A proline in a loop of the target, close to a pair of arginines, was the landmark of this site on DNA-binding protein HU-beta from Streptosporangiaceae. Nothing here was measured: the structures and the verdicts on binding were all computed.

Target sequence: MNKTELIAAVAERLDIHKTTAEAAVTAVLDTIRTAVASGDRVQVIGFGTWEASHKPARQGRNPSTGETIHIAESRVPRFKPGTEFKALVNKTPAAR

Starting minibinder, 82 residues: MSEIEKIKKAFDELEKLFKEKMKLVANDKEKMYMVYNKYGDLAWDIAVEFQSDDEEIKKANEKLYNEFLKTADEVLEEKLSQ

This is the structural model for those sequences.
Amino acid sequence: MNKTELIAAVAERLDIHKTTAEAAVTAVLDTIRTAVASGDRVQVIGFGTWEASHKPARQGRNPSTGETIHIAESRVPRFKPGTEFKALVNKTPAAR
Amino acid sequence: MSEIEKIKKAFDELEKLFKEKMKLVANDKEKMYMVYNKYGDLAWDIAVEFQSDDEEIKKANEKLYNEFLKTADEVLEEKLSQ
Repeated sequence: MNKTELIAAVAERLDIHKTTAEAAVTAVLDTIRTAVASGDRVQVIGFGTWEASHKPARQGRNPSTGETIHIAESRVPRFKPGTEFKALVNKTPAAR
Repeated sequence: MSEIEKIKKAFDELEKLFKEKMKLVANDKEKMYMVYNKYGDLAWDIAVEFQSDDEEIKKANEKLYNEFLKTADEVLEEKLSQ
């Protein structure tokens, strides 16, 4: 399912026009992106949390020369699924 | 199992796999450096997975991550000196 298909599914679920669903879906995604980029967290109870995680600086080695290289610290966006979401995804047909 | 015990288990398993992989690539310095770099990235993935606002969990995660990096350095230096 891509973004266009997600928008169509939302429009059908709510019985609304696709242009209205697109505006709503896009606004949600942009709000999450902007909040996380600014260092805020977006927590939706029963679903999960979006946040920026810190990647500490570390050393690496150039494979050809063995010279130590510096890998700078950075931040990465992450989604941490909530307990209810994890449980829903882990439901499978009973294995023997 | 506590969150700190989960973090410790993850880094212990990574250390075991790293040491096994370093044995397999012994006598190939380029591959040893590549394995060292790869396992540094994997250690980072564990640290990110368990990042927490709880100060005790945060400190334990940082400590275990840094302990893994020290072990990786020591293993690499030992192999390079052989």

That proline was target P63, and binder E30, Y33 and M34 rested against it. From there the binder's second helix ran along a basic stretch of target strands, past R61, R58, K55 and R78. Each mutant was built on, and compared with, the best design so far, called the template.

V48I+D53E+L76Y was predicted to be harmful. In the template, binder V48 lay against target S53 and R78, D53 paired with target R41, and L76 touched target R61. All the replacements were larger and may have fitted poorly, but the mutant had no reliable pose to show it.

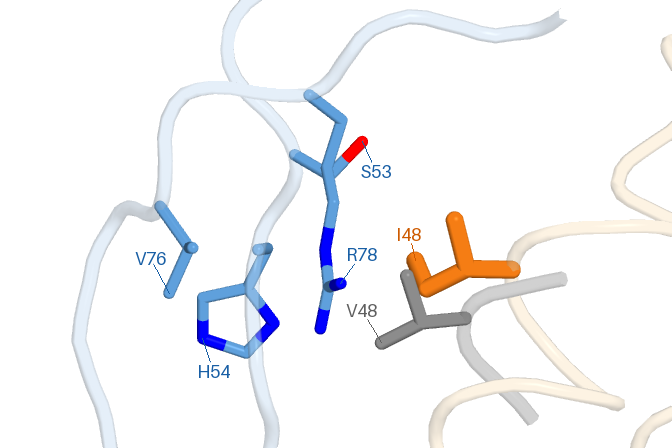
V48I near target S53, H54, V76 and R78, with the old side chain gray, the new one orange and target residues blue. Each close-up shows one of several predicted models, with close polar atoms joined by dashes; the text follows the consensus of the predictions, so the two can differ.

Y33I+Y36F was less likely to bind, by the model. Binder Y33 had covered target R61, P63 and G66, and Y36 had lain on target G60 and R61. One position lost its ring and both lost a hydroxyl. With no dependable placement of the mutant, the costlier loss was unclear.

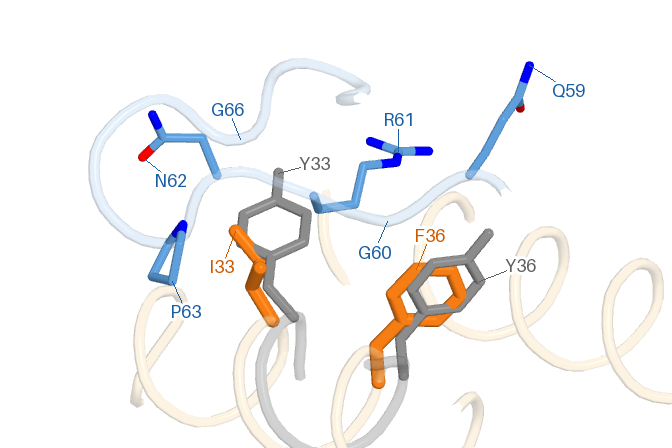
Y33I and Y36F beside target G60, R61, P63 and G66.

Y33K+E49D+Q51F was predicted to destabilize the complex, and its pose was uncertain. It put a positive charge near target R61, shortened the acid that paired with target R78, and removed a polar side chain from beside target S53 and H54. Any of these could have mattered.

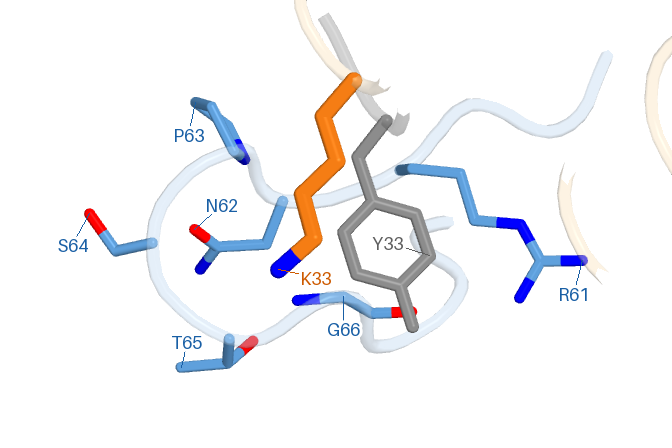
Y33K beside target R61, P63 and G66.

With E30S+Y33K, the model again found binding less likely and offered no firm pose. Both binder positions had touched target P63. A small serine and a flexible lysine plausibly made a poorer seat for the proline ring.

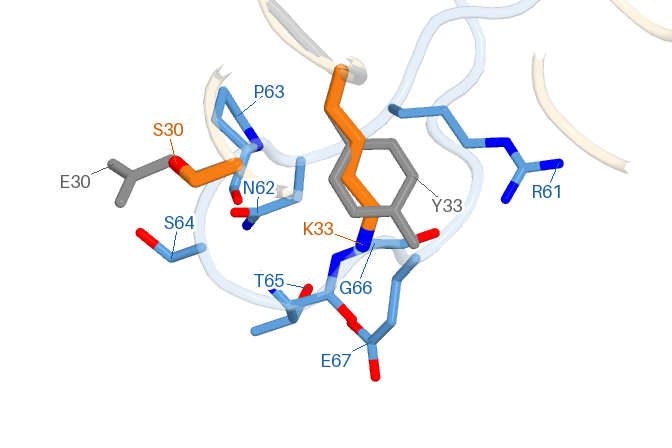
Y33K and E30S, laid onto the earlier design's pose, near target R61, P63 and G66.

Q51D+Y65F was much more likely to bind, by the model, and became the template. In the binder's loop, D51 kept glutamine's hydrogen bond to the target H54 backbone and now lay against H54 as well as S53. On the third helix, F65 held tyrosine's place on target P56 and also touched R58. Binder W44 gained contact with target R58, and A47 with P56, although E49 lost its salt bridge to target R78. Extra negative charge and a less polar ring on the proline both made chemical sense, but their contributions could not be separated.

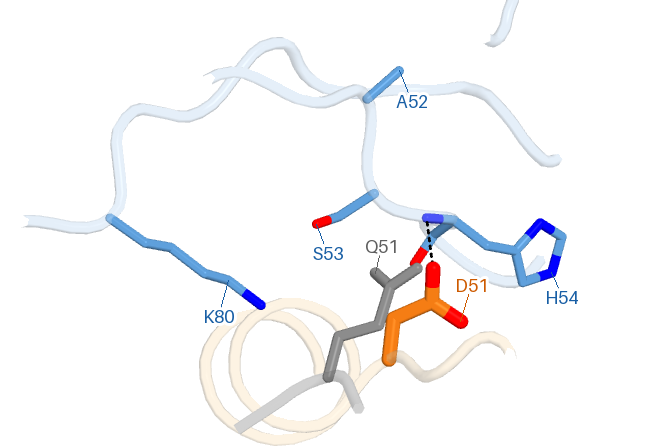
Q51D beside target A52, S53, H54 and K80.

K21A+W44R+L69E was predicted to be helpful. Binder position 21 had no lasting target contact either way. W44 had lain against target K55, R58 and I71 and hydrogen-bonded to the P56 backbone. R44 gave up I71, kept the rest and added a hydrogen bond to the target A72 backbone, at the price of sitting near the positive K55. Where L69 had only grazed target R58, E69 formed a salt bridge with it.

The neighbors shifted too. Binder D45 paired with target K55, perhaps offsetting the new arginine's charge, E49 regained target R78, and Y36 bonded to the target Q59 backbone. Binder N37, D41 and F65 lost interactions with target R58. All three mutations were carried into the new template.

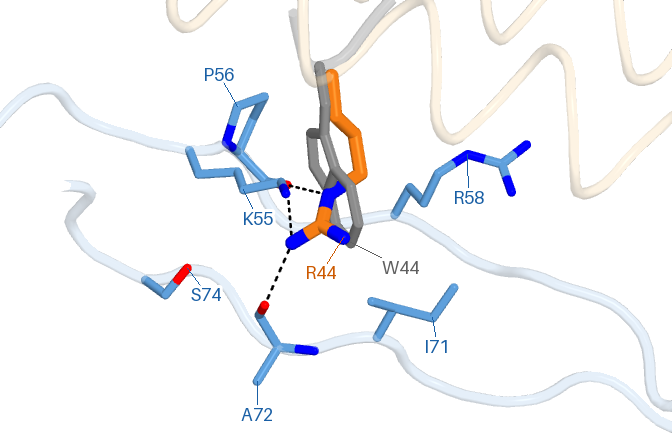
W44R among target K55, P56, R58, I71 and A72.

E49A+D51M+E69P was predicted to be very harmful, leaving no trustworthy pose. It removed the binder acids that had met target R78, H54 and R58. Losing so much negative charge opposite a basic surface was a likely cause, and proline could also have disrupted the third helix.

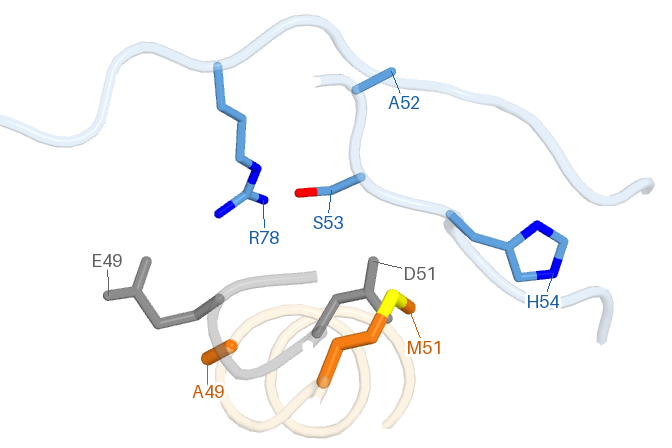
D51M and E49A near target S53, H54 and R78.

For R44Q+F65L, the prediction was a strongly destabilized complex. Binder Q44 still bonded to the target P56 backbone but missed A72, and L65 only brushed P56. Binder A47 lost P56 as well, and the hydrogen bonds from Y36 and D51 to the target backbone disappeared. New polar contacts from binder N37, D41 and D51 apparently did not make up for this.

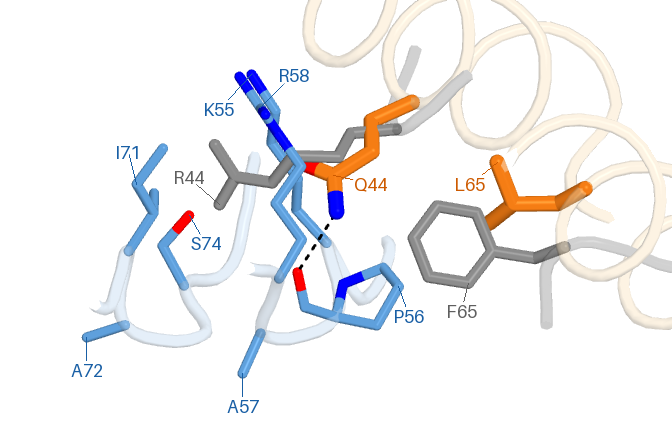
R44Q and F65L around target K55, P56, R58 and A72.

R44T+D51Y+E69W was far less likely to bind, by the model. The short binder T44 touched only target R58, with neither of arginine's backbone hydrogen bonds. Y51 lost the bond to target H54, and W69 lay on target R58 and Q59 with no charge to offer. Binder D41 took over the R58 salt bridge, but D45 lost target K55. Added bulk seemed a poor substitute for polar pairing.

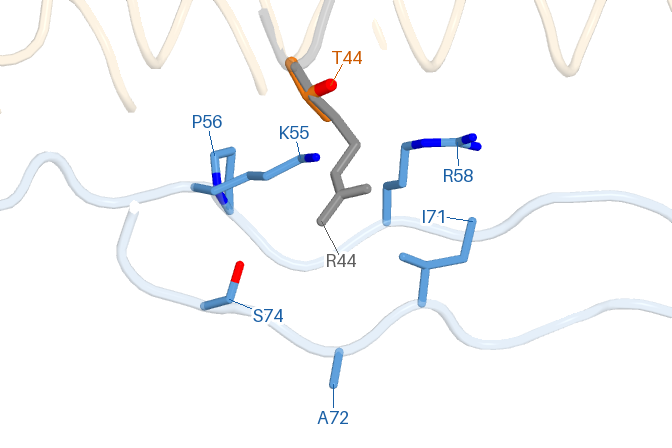
R44T near target K55, P56, R58 and A72.

N37L+V48K was predicted to destabilize the complex severely, and it could not be placed reliably. Leucine had no side-chain equivalent of binder N37's hydrogen bond to the target R61 backbone. V48 had nestled among target K55, V76 and R78, where a lysine would probably be repelled.

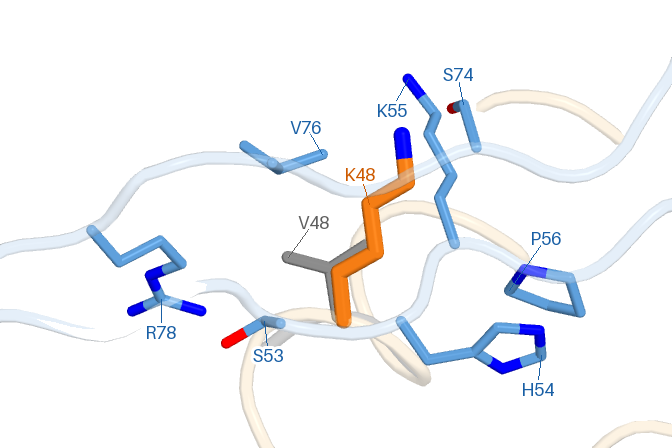
V48K, laid onto the earlier design's pose, among target K55, V76 and R78.

D45K+E69K made binding much less likely, by the model. These binder acids had paired with target K55 and R58, respectively. No convincing pose emerged, but turning attraction into repulsion at both places was the simplest explanation.

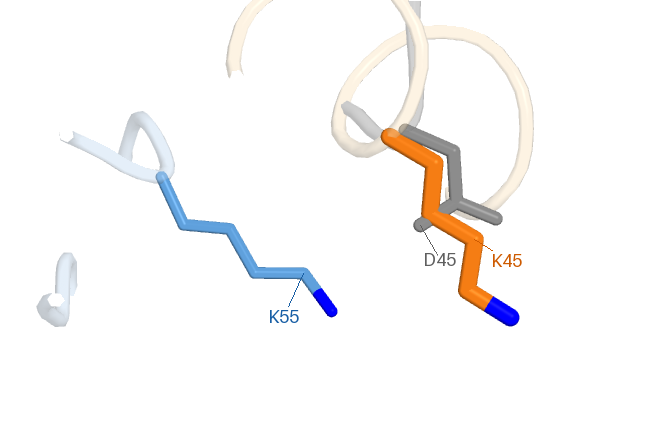
D45K, laid onto the earlier design's pose, beside target K55.

A47S+D51F+F65V was predicted to be harmful. Binder S47 and V65 both still touched target P56, while F51 lay on target S53 and H54 without the hydrogen bond to H54. Although unchanged, binder R44 lost target A72 and E69 lost target R58, suggesting that the effects spread along the interface.

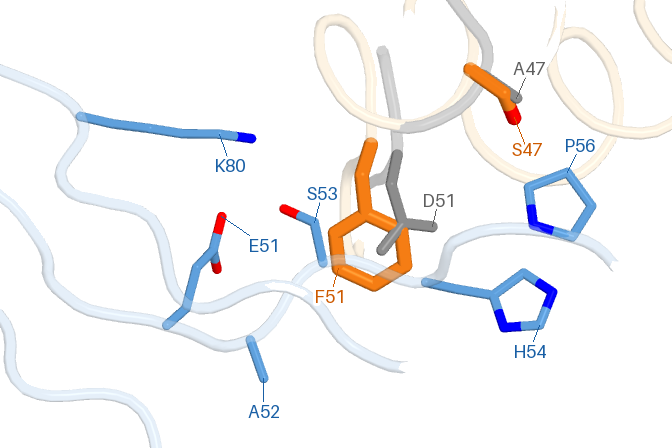
D51F and A47S near target S53, H54, P56 and K80.

D41P+R44K+F65D was predicted to be highly harmful. Binder D41 had been marginal to the interface, but a mid-helix proline risked a kink. K44 kept arginine's charge and lay along target K55, P56 and R58, yet made neither backbone hydrogen bond, which suggested that charge alone was not enough there. D65 scarcely reached target P56, a nonpolar ring poorly suited to an acid.

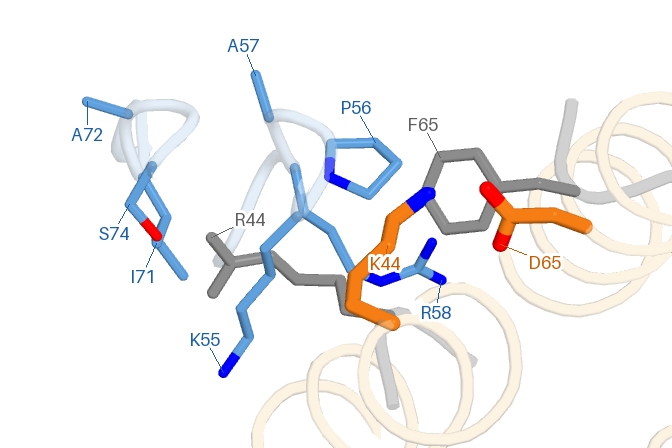
R44K and F65D around target K55, P56, R58 and A72.

With D41R+E69Y, the complex was predicted to be greatly destabilized. Neither new side chain held on to the target, so target R58 lost its acidic partner. Binder Y36, D45 and V48 also lost their polar links to target Q59, K55 and R78. The shift toward positive charge may have loosened the whole helix from the site.

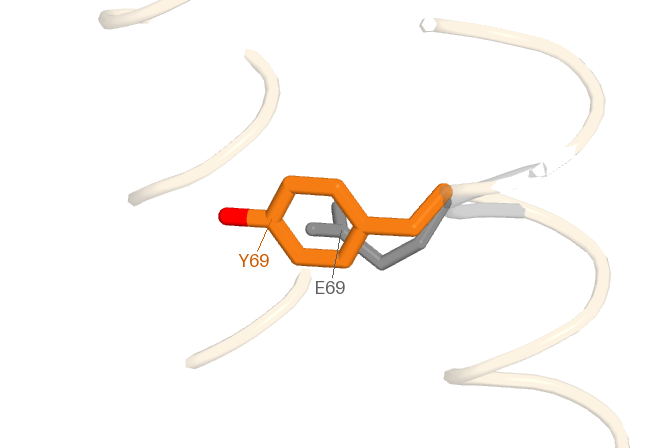
E69Y, with the old binder laid onto the new pose and no target residue close enough to draw.

Y33Q+A47Y+D51L was much less likely to bind, by the model, and had no credible pose. It took away the binder ring on target P63 and the acid beside target H54. A tyrosine may also have been too large where binder A47 had fitted against target P56.

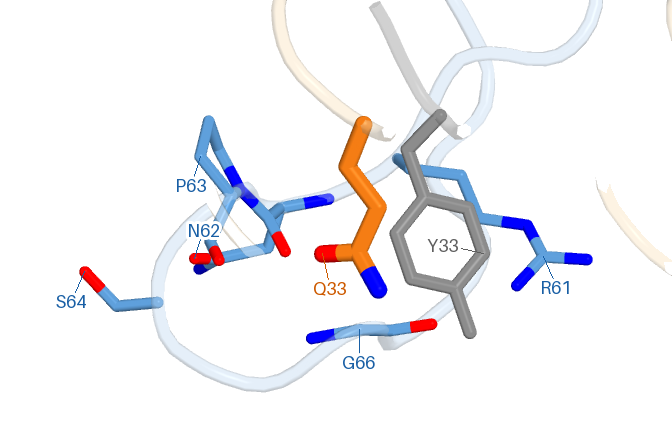
Y33Q beside target R61, P63 and G66.

D51Q+F65Y+E69L, which restored three starting residues, was predicted to be harmful. Binder Q51 kept the hydrogen bond to target H54, and Y65 even added one to the target A57 backbone. L69 touched target R58 but left the salt bridge to binder D41, and binder R44 now sat near R58's like charge. The contacts explained this result only partly, and the loss of two acids may have mattered.

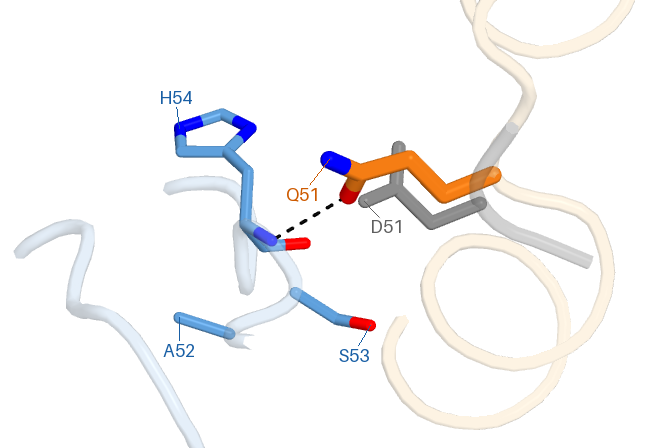
D51Q beside target A52, S53 and H54.

E5D+G40Y was predicted to destabilize the complex considerably. Binder position 5 stayed clear of the target. G40 had just skimmed target R58, whereas Y40 pressed on R58 and Q59. Binder D41 paired with R58, but E69 lost its packing there, Y36 lost its bond to target Q59, and D45 lost target K55. The ring probably intruded where the target needed room.

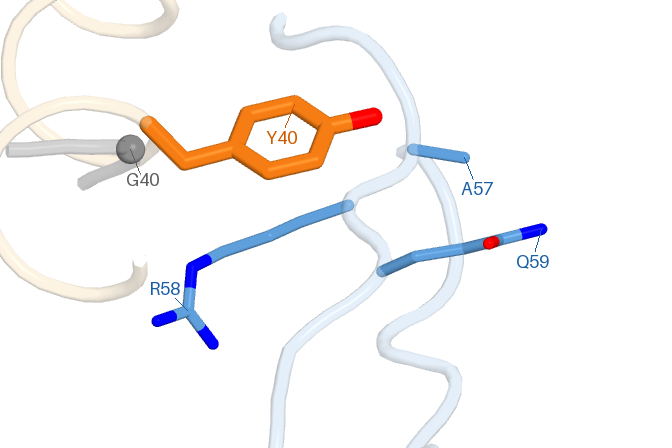
G40Y against target A57, R58 and Q59.

D41W+E49W lowered the likelihood of binding, by the model. Binder W41 made only glancing contact with target R58 and I71. W49 hydrogen-bonded to target R78 through its backbone, but the salt bridge was gone, as were binder V48's packing on R78 and D45's pairing with target K55. The large rings appeared to return less than the acids had given.

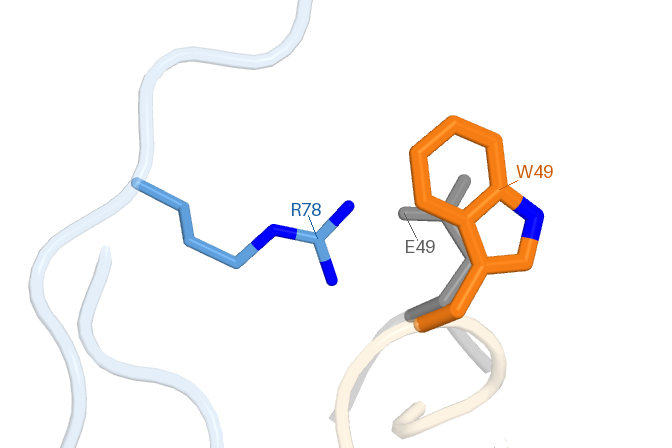
E49W beside target R78.

Y33E+Y36H was predicted to be harmful. Binder E33 gained a salt bridge to target R61 and kept P63, but lost G66. H36 hardly touched target R58, Q59 and R61, where tyrosine had packed closely and bonded to the Q59 backbone. A new charge pair evidently did not compensate for losing both tyrosines.

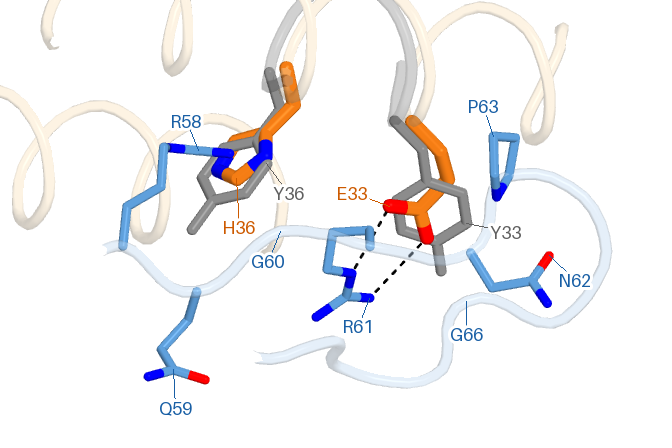
Y33E and Y36H along target R58, Q59, R61, P63 and G66.

The best design overall was therefore K21A+W44R+Q51D+Y65F+L69E. By the model, it was much more likely to bind than the starting design, and its interface was predicted with confidence.

Final sequence: MSEIEKIKKAFDELEKLFKEAMKLVANDKEKMYMVYNKYGDLARDIAVEFDSDDEEIKKANEKLFNEFEKTADEVLEEKLSQ

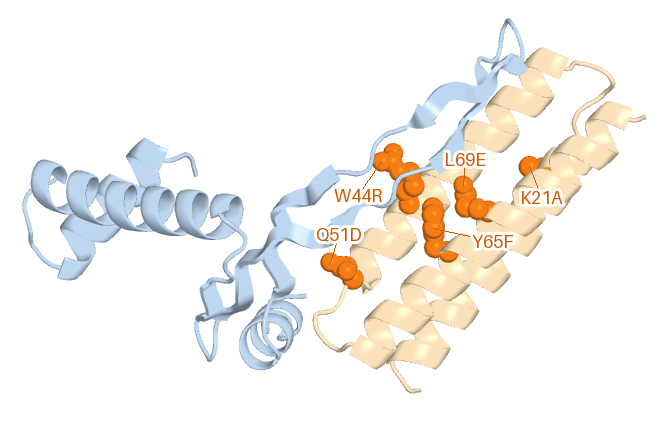
The final complex, with the target pale blue, the binder pale orange and the side chains that differ from the start as orange spheres.

Since mutations always came in groups, the preferences at single positions remained inferences. The predictions favored acids facing the target's basic residues: binder D45 for K55, E49 for R78 and E69 for R58, supported by D53 for R41 and E77 for R61. They also favored polar groups that reached the target backbone, with binder N37 at R61, a compact D51 at H54, and R44 at P56 and A72. That arginine was the exception to the acidic theme, and no mutant with lysine, glutamine or threonine there matched it.

For packing, the predictions favored binder tyrosines at 33 and 36 along the target stretch from R58 to G66, F65 and a small A47 on target P56, and V48 against target V76. They went against mutants that reversed or removed the interface acids, put lysine at binder 33 or 48, added bulk at 40, 47 or 51, or placed proline inside a helix.